# Shaping a minibinder against a GrdX family protein

A surface that mixes hydrophobic and charged side chains poses a double problem: a binder has to cover the greasy parts without stranding the charges beside them. This site on a GrdX family protein from *Bacilliculturomica massiliensis* is such a surface, formed by helices and a glycine-rich loop. All structures and binding effects described here are inferred by computation, not observed in experiments.

Target sequence: MRTTRIVTNNSRVEEYVKQDRRAFRLDAIEGDVRDVVFCARDLLLEGWSLTADPLGGRRERANPFLTVILEKSPRDSHWGLVGSGGLSGQSGEILRVEQLLALFERNEERLAALTQRQRSDYAAIDASLAIGVLDKL

Starting 86-residue minibinder: MSKEEKLAKIQYAMKEAKKLLENNASDEELIDFLSEKIVFFEGMPKIANVIRRIKYRFEKYGGRVDKMLKLVIVLLEGFEKEVENA

Backbone model:
Amino acid sequence: MRTTRIVTNNSRVEEYVKQDRRAFRLDAIEGDVRDVVFCARDLLLEGWSLTADPLGGRRERANPFLTVILEKSPRDSHWGLVGSGGLSGQSGEILRVEQLLALFERNEERLAALTQRQRSDYAAIDASLAIGVLDKL
Amino acid sequence: MSKEEKLAKIQYAMKEAKKLLENNASDEELIDFLSEKIVFFEGMPKIANVIRRIKYRFEKYGGRVDKMLKLVIVLLEGFEKEVENA
């Protein structure tokens, strides 16, 4: 049986997961994207795999919220992630979450200056992507 | 640099990282290893840049040495496969 684990700093995702009957494992992070990435990276080193691209396909814009959805299975996920070095598998997934951290670091001042309304919009975008992945499980 | 030379460098660095992991390397030993490997991989900038980022983040945020060495080993394994398949 596959176990789904969710690492997020987005309270909208937390609320959705807590109401879901599937009893997902939730790691609610009280920090920023850095803290989410560090937790997700540790899980990848422990043998967890990404269920979906945490950047949501072609989106390249930094977001102050991040949700990483992972699964633990005897078989690796094959959703075709390619890192900046052309890596695949565990190493490619680790490099992908490191790219999220780099993106956040490049935009840290702008993200810190967001208004409450702007932050709410970003939270909604992250939650929409995460819920879309979760509803397809 | 030939494919064989690239593979030999990657494999040597992985072996050294595994020894450090087995020997419970200190923070200083990890930082020295990462600093040395940035220069060691100057002819393979993709690898050198990844190691430079790991060193920067460890110095800035801290963390466990064993996890950082496991991270380096996993990434080097990925680059090894990339070079083998080139």
């Amino acid at each position: 049986m596959r176990t789904t684990r969710i690492v997020t700093n987005n309270s909208r995702v937390e609320e959705y997961v807590k109401q879901d009957r599937r009893a997902f494992r939730l790691d609610a992070i009280e920090g920023d994207v850095r803290d989410v990435v560090f937790c997700a990276r540790d899980l990848l080193l422990e043998g967890w795999s990404l269920t979906a691209d945490p950047l949501g396909g072609r989106r390249e814009r930094a977001n102050p919220f991040l949700t990483v959805i992972l699964e633990k299975s005897p078989r690796d996920s094959h959703w075709g992630l390619v890192g900046s070095g052309g890596l695949s598998g565990q190493s490619g997934e680790i490099l992908r979450v490191e790219q999220l951290l780099a993106l956040f670091e490049r935009n840290e001042e702008r993200l810190a200056a967001l208004t409450q309304r702007q932050r709410s919009d970003y939270a909604a975008i992250d939650a929409s992507l995460a819920i879309g992945v979760l509803d397809k499980l | 640099m030939s494919k064989e030379e690239k593979l030999a460098k990657i494999q040597y660095a992985m072996k050294e990282a595994k020894k450090l992991l087995e020997n419970n390397a200190s923070d200083e030993e990890l930082i020295d290893f990462l600093s040395e490997k940035i220069v060691f991989f100057e002819g393979m900038p993709k690898i050198a840049n990844v190691i430079r980022r790991i060193k920067y983040r460890f110095e800035k945020y801290g963390g466990r040495v064993d996890k950082m060495l496991k991270l380096v080993i996993v990434l080097l394994e990925g680059f090894e496969k990339e070079v083998e398949n080139a």

The binder meets the target with its third and fourth helices. From helix 3, Arg57 forms salt bridges with target Glu98 and Glu105, and Tyr61 lies against target Arg34 and Phe38. From helix 4, Lys67 pairs with target Asp42, while Leu71, Val74, Leu75 and Phe79 cover a stretch that includes target Leu87, Ser91 and Ile94.

Each round mutates the best design so far and is compared with it. Mutations always refer to the binder.

## Round 1: K46D

Binder Lys46, in helix 3, only grazes target Gly85, and K46D reverses its charge. The prediction is essentially unchanged. Asp46 has no lasting contact with the target, and the lysine probably contributed too little to be missed. The starting design is kept.

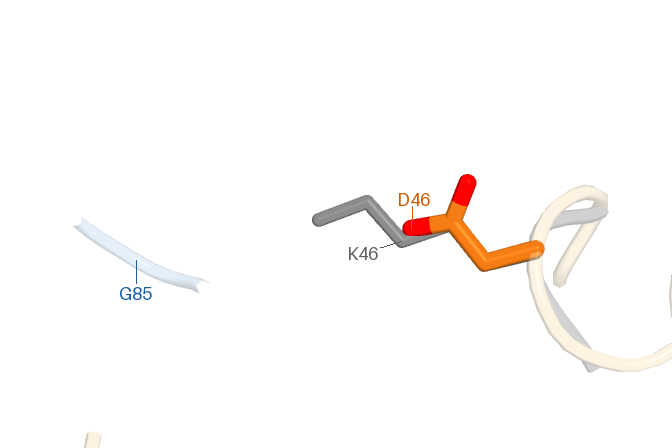
K46D near target Gly85, with the old side chain in gray, the new one in orange and the target's residues in blue. Throughout, dashed lines are the polar contacts of just the one model drawn; the description keeps to bonds found in a majority of the models.

## Round 2: G78D + E82H

Both positions are in helix 4. Binder Gly78 brushes target Leu87 and Ser91, and Glu82 skims the target loop from Gly85 to Leu87. The pair scores below the starting design and is dropped. The variant cannot be placed reliably on the target. Aspartate may add bulk and charge where there is little room, but its effect cannot be separated from the histidine's.

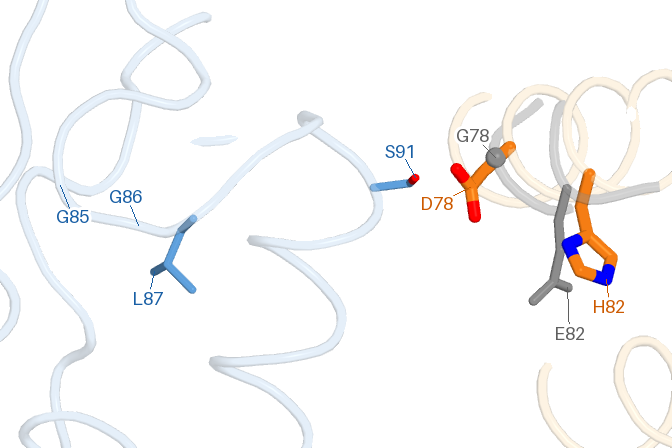
G78D + E82H beside target Gly85, Gly86, Leu87 and Ser91.

## Round 3: E82L

Binder Glu82, with its faint contact with the target loop, now becomes leucine. This comes out ahead in the prediction and is carried forward. Leu82 settles against target Leu87. The loop offers no positive side chain here to pair with glutamate, so a hydrophobic residue that fits Leu87 plausibly makes a better partner.

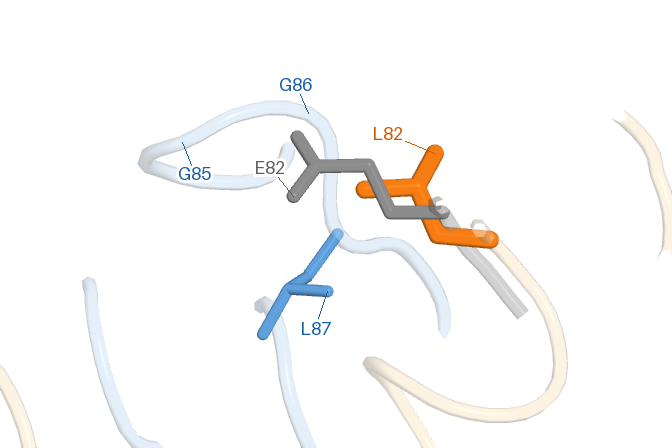
E82L next to target Gly85, Gly86 and Leu87.

## Round 4: A17G + V50L

Binder Ala17, in helix 1, has no steady contact with the target, whereas Val50, in helix 3, rests on target Leu95. Together the mutations are predicted to improve binding, and both are kept.

Gly17 stays off the interface and Leu50 still meets Leu95. Nearby contacts shift: binder Tyr61 switches its hydrogen bond from target Glu105 to Arg34, and target Ile94 is now covered by binder Leu75 instead of Leu71. The longer leucine may reseat the helices, though neither mutation is tested alone.

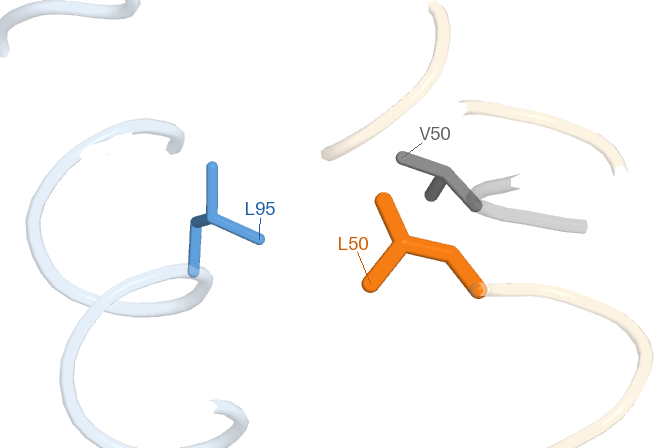
V50L beside target Leu95.

## Round 5: K46S + Y61E

In helix 3, binder Lys46 makes its glancing contact with target Gly85, while Tyr61 hydrogen-bonds to target Arg34 and leans on both Arg34 and Phe38. The variant falls far behind in the prediction, with no dependable binding geometry, and is discarded.

Position 46 tolerated aspartate, so suspicion falls on Y61E, without proof. Glutamate could in principle pair with arginine, but it cannot replace an aromatic ring's broad contact with phenylalanine.

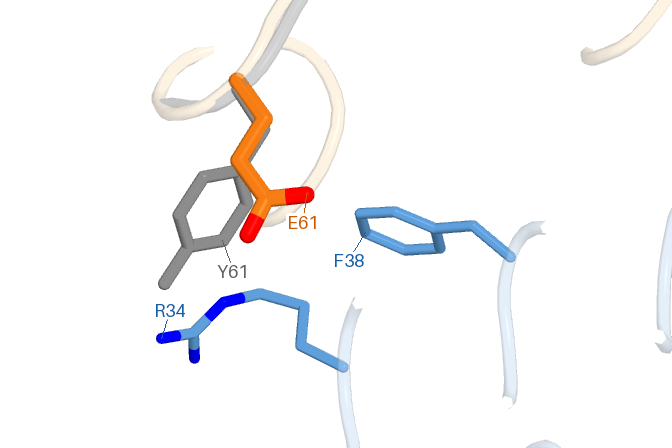
Y61E by target Arg34 and Phe38, with the variant laid onto the earlier design's pose.

## Round 6: L71M + L75F

In helix 4, binder Leu71 lies along target Arg41, and Leu75 covers target Ile94 and Leu95. Their replacement is predicted to impair binding, so both leucines stay.

Met71 adds target Ile94 to its contacts, and Phe75 spreads to target Leu87 and Ser91. However, binder Leu50 loses target Leu95, and Tyr61 moves its hydrogen bond back to target Glu105. The new side chains may gain local contact at the expense of the overall fit.

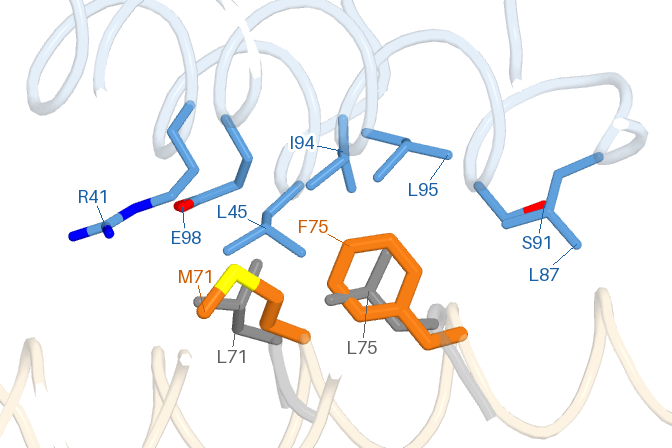
L71M + L75F among target Arg41, Leu87, Ser91, Ile94 and Leu95.

## Round 7: Y56S + V74I

Binder Tyr56, in helix 3, does not engage the target. Val74, in helix 4, sits against target Gln90, Ser91 and Ile94. The double mutant scores above the best design so far and takes its place.

Ile74 keeps those partners and gains a backbone hydrogen bond with Ser91. Binder Lys67 also reaches target Leu45, and Leu71 regains target Ile94. Isoleucine keeps valine's branching and adds one carbon, which may fill the space more snugly. Ser56 makes no contact, but an indirect contribution cannot be excluded.

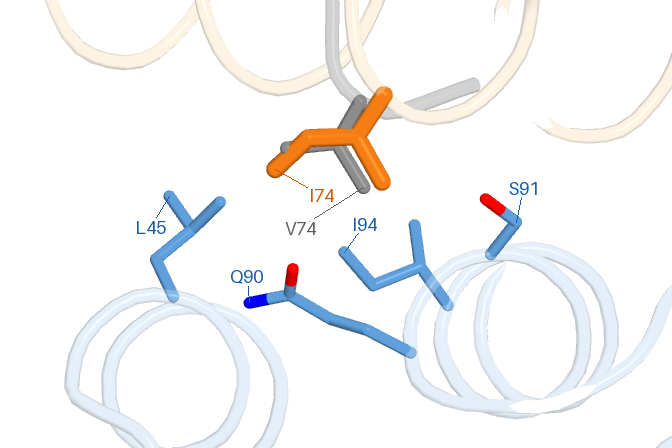
V74I with target Leu45, Gln90, Ser91 and Ile94.

## Round 8: I74L

Binder Ile74, nestled against target Gln90, Ser91 and Ile94, is exchanged for its isomer. Leucine comes out behind in the prediction and is not kept. The backbone hydrogen bond survives, but the side chain no longer rests on Ser91. Since the two residues are equal in size, the likely difference is shape: isoleucine branches at the beta carbon, next to the backbone, and leucine one atom further out.

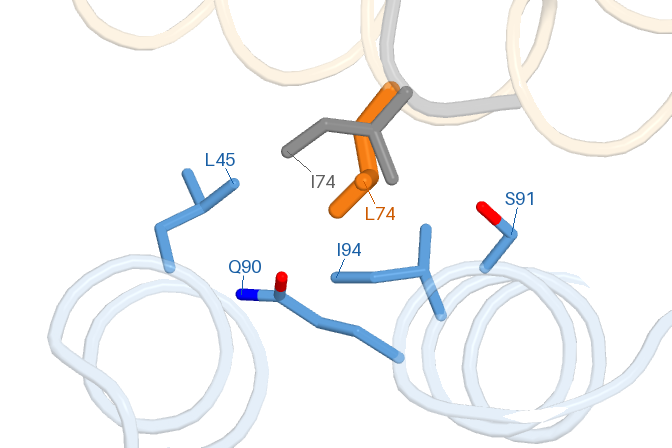
I74L with target Leu45, Gln90, Ser91 and Ile94.

## Round 9: F79Y

Binder Phe79, in helix 4, contacts target Leu87, and F79Y adds a hydroxyl to its ring. The two designs score about level, and phenylalanine remains. Tyr79 meets Leu87 too and makes no new hydrogen bond to the target, which suggests that the shared ring does the work.

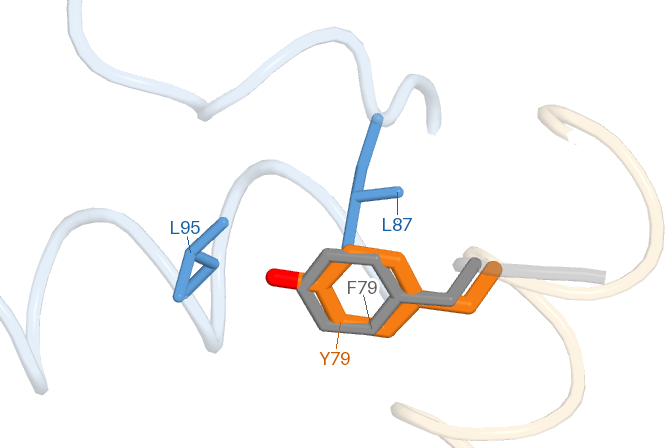
F79Y near target Leu87 and Leu95.

## Round 10: L71R + I74L

Binder Leu71 touches target Arg41, Leu45 and Ile94, while Ile74 touches target Gln90, Ser91 and Ile94. This combination scores far below the best design so far and is rejected.

Arg71 reaches the same partners but brings a positive charge close to Arg41, and Leu74 retains only Gln90. I74L alone cost less on the same background, so L71R appears to add harm, probably through charge repulsion and a poorer seat for helix 4.

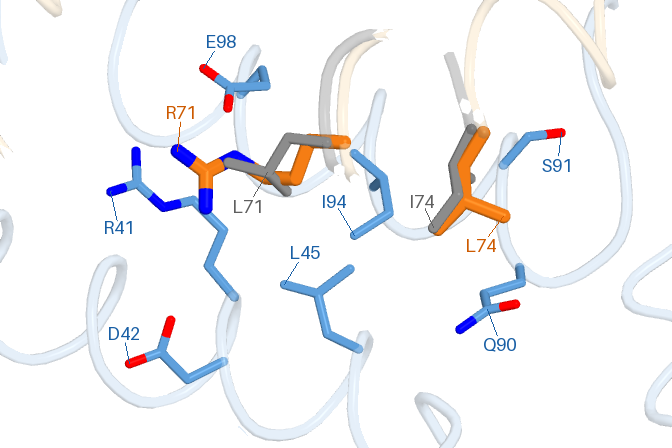
L71R + I74L facing target Arg41, Leu45, Gln90, Ser91 and Ile94.

## Round 11: G78E + L82H

Binder Gly78 now makes a backbone hydrogen bond with target Ser91, and Leu82 lies against target Gly86 and Leu87. Mutating both is predicted to impair binding severely, and neither change is retained.

Glu78 hydrogen-bonds to target Ser91 and the backbone of Gly92, but His82 leaves the loop and only brushes target Leu95. Further along helix 4, binder Lys67, Leu71 and Ile74 each lose a contact. The new hydrogen bonds apparently cannot repay this rearrangement, to which either mutation could contribute.

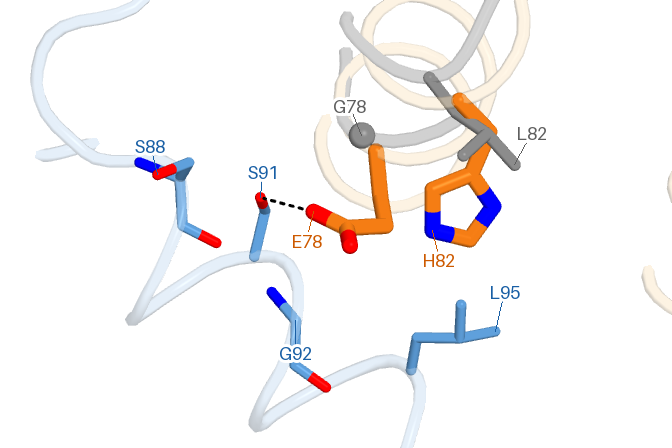
G78E + L82H near target Ser91, Gly92 and Leu95, with the old binder laid onto the new pose.

## Round 12: L82I

Binder Leu82, against target Gly86 and Leu87, is swapped for isoleucine. The variant comes out far behind in the prediction, so leucine stays. Ile82 touches the same residues, and those contacts do not explain the size of the loss. Beta branching may sit poorly near the end of this helix; hydrophobicity alone is evidently not enough.

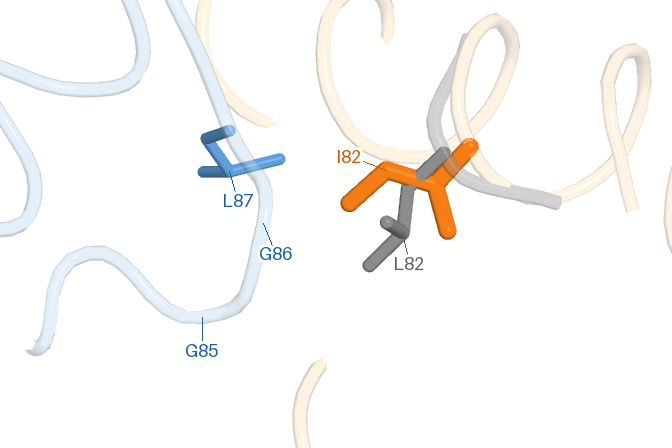
L82I next to target Gly85, Gly86 and Leu87.

## Round 13: L50M + G78W

Binder Leu50 contacts target Leu95 and Glu98, and Gly78 holds its backbone hydrogen bond with target Ser91. With methionine and tryptophan in their places, predicted binding drops sharply and no trustworthy complex emerges. The pair is set aside.

Tryptophan probably cannot fit where the binder's backbone approaches the target so closely. That agrees with the aspartate and glutamate variants, although each of them also carries a second mutation.

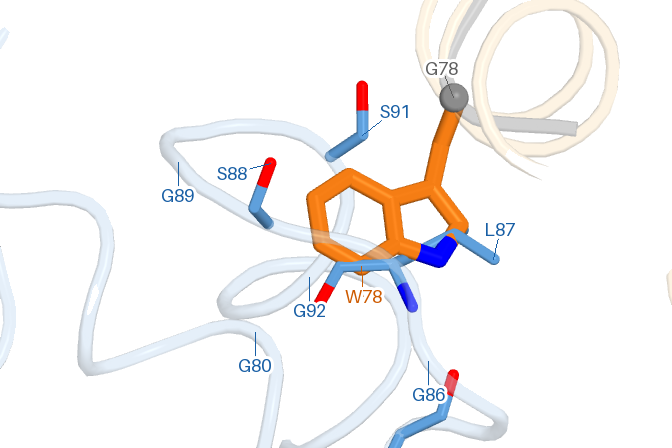
G78W near target Gly86, Leu87, Ser91 and Gly92, with the variant laid onto the earlier design's pose.

## Round 14: K46R

Binder Lys46 has no steady target contact at this stage, and arginine preserves its charge. K46R is predicted to improve binding and joins the design. Arg46 lies against target Gly85 and hydrogen-bonds to its backbone. Because aspartate was about as good as lysine, the gain probably comes from arginine's reach and hydrogen-bonding guanidinium group rather than from charge alone.

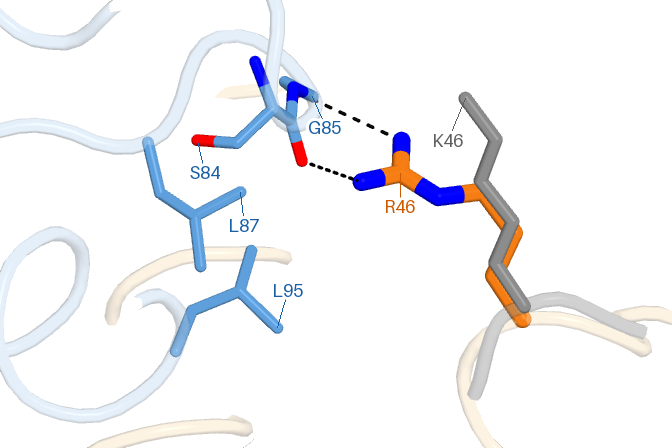
K46R near target Ser84, Gly85 and Leu87.

## Round 15: R57E

Binder Arg57 bridges to target Glu98 and Glu105 and touches Leu101, but also lies near the like charge of target Arg41. The charge reversal scores below the best design so far and is not adopted.

Glu57 pairs with Arg41 and contacts target Phe38, giving up the original salt bridges. Binder Arg46 also loses target Gly85. Pairing with the acidic residues seems to be worth more than relieving the repulsion.

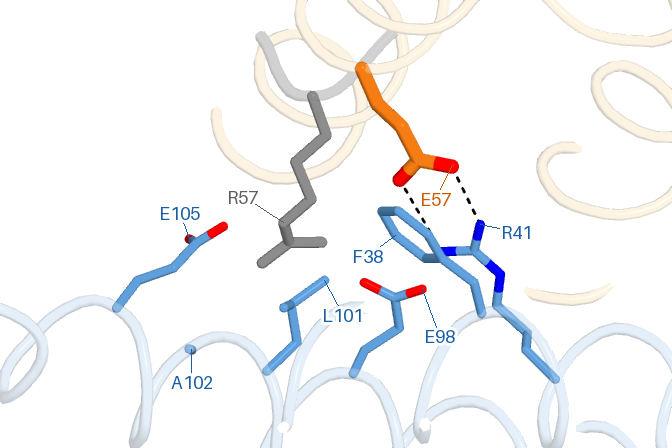
R57E among target Phe38, Arg41, Glu98, Leu101 and Glu105.

## Round 16: I10L

Binder Ile10 belongs to helix 1 and makes no steady contact with the target. Leucine brings no clear predicted change and is not taken up. Leu10 is also off the interface. The backbone hydrogen bond between binder Gly78 and target Ser91 disappears without evident cost, so that bond may matter little by itself.

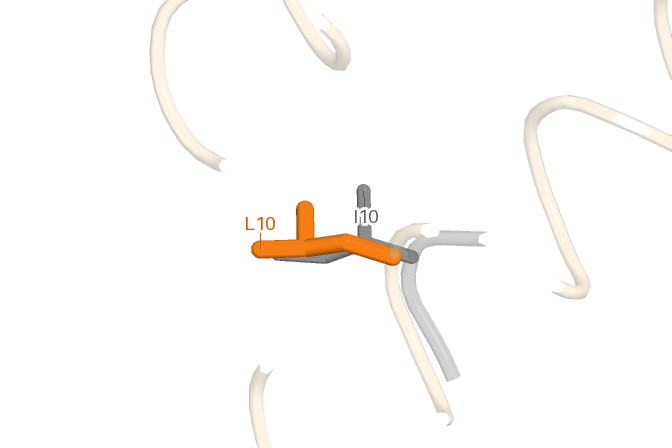
I10L, with no target residue close enough to be drawn.

## Round 17: Q11R

Binder Gln11, also in helix 1 and clear of the target, is replaced by a positively charged residue. The prediction hardly moves, and glutamine is retained. Arg11 finds no partner on the target, presumably because it is too distant.

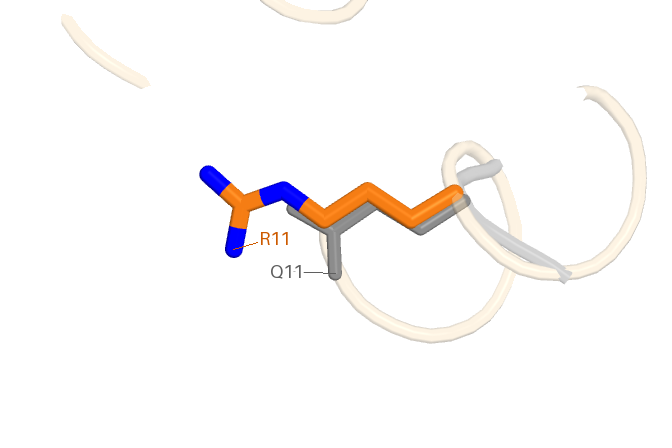
Q11R, with no target residue near enough to be shown.

## Round 18: R53G

Binder Arg53, in helix 3, makes only fleeting contact with target Ala102, and R53G removes its side chain. Glycine comes out ahead in the prediction and is kept.

Gly53 has no steady target contact, but its neighbor Ile54 now meets target Glu98, while binder Ile74 loses target Ile94. Removing a bulky, little-used side chain may let helix 3 settle closer, though the contacts give only a partial explanation.

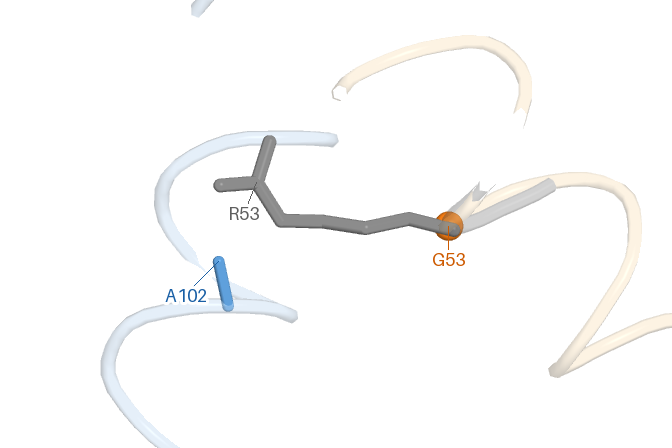
R53G near target Ala102.

## Round 19: L50F + K70R

Binder Leu50 rests on target Leu95, and Lys70, in helix 4, just reaches target Leu45. These mutations are predicted to impair binding and are left out.

Arg70 contacts Leu45 and hydrogen-bonds to its backbone, while Phe50 exchanges Leu95 for target Ile94 and Glu98. Binder Ile74 regains Ile94 but loses its hydrogen bond with target Ser91; Ile54 loses Glu98, and Leu75 loses Ile94. The ring may displace its neighbors, although K70R could share responsibility.

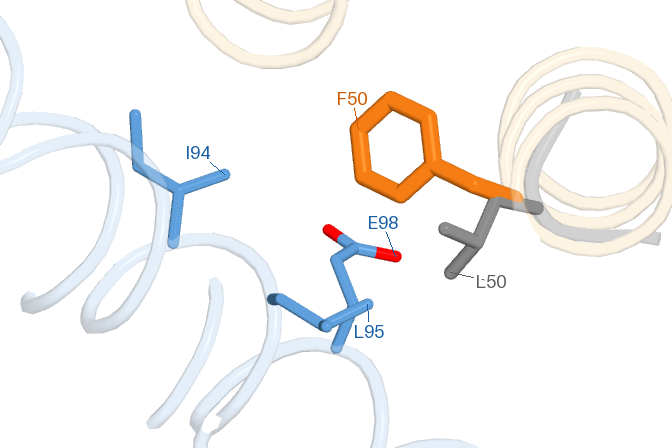
L50F among target Ile94, Leu95 and Glu98.

## The resulting design

The best design overall comes from round 18 and carries A17G + K46R + V50L + R53G + Y56S + V74I + E82L. It scores far above the starting design, and its interface is predicted with confidence.

Final sequence: MSKEEKLAKIQYAMKEGKKLLENNASDEELIDFLSEKIVFFEGMPRIANLIRGIKSRFEKYGGRVDKMLKLVIILLEGFEKLVENA

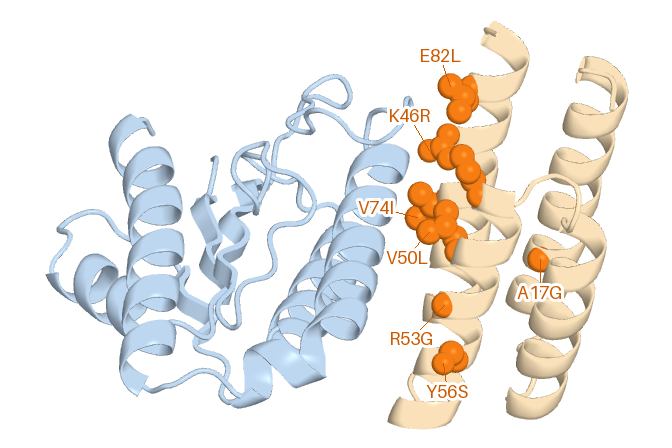
The whole final complex, with the target in pale blue, the binder in pale orange and the side chains that differ from the start as orange spheres.

## What this target wants from a binder

The predictions favor a hydrophobic center with carefully matched shapes. Binder leucines at 50, 71 and 75 cover target Leu45, Ile94 and Leu95. Position 74, against target Gln90 and Ser91, prefers isoleucine to leucine, while position 82, at the target loop, strongly prefers the reverse. Phenylalanine or tyrosine serves at 79 against target Leu87.

Around that center, the predictions favor polar groups with specific partners: binder Arg46 for the backbone of target Gly85, and Arg57 for target Glu98 and Glu105. Binder Tyr61, against target Arg34 and Phe38, and Lys67, paired with target Asp42, complete the modelled interface. Glycine does better than arginine at 53 and appears safest at 78.

The predictions argue against a positive charge at 71 and a negative one at 57. With less certainty, because those mutations came in pairs, they also discourage losing the ring at 61, adding a side chain at 78 or introducing rings at 50 and 75. Several variants gain contacts yet fall behind, so a new contact should be weighed against what it displaces.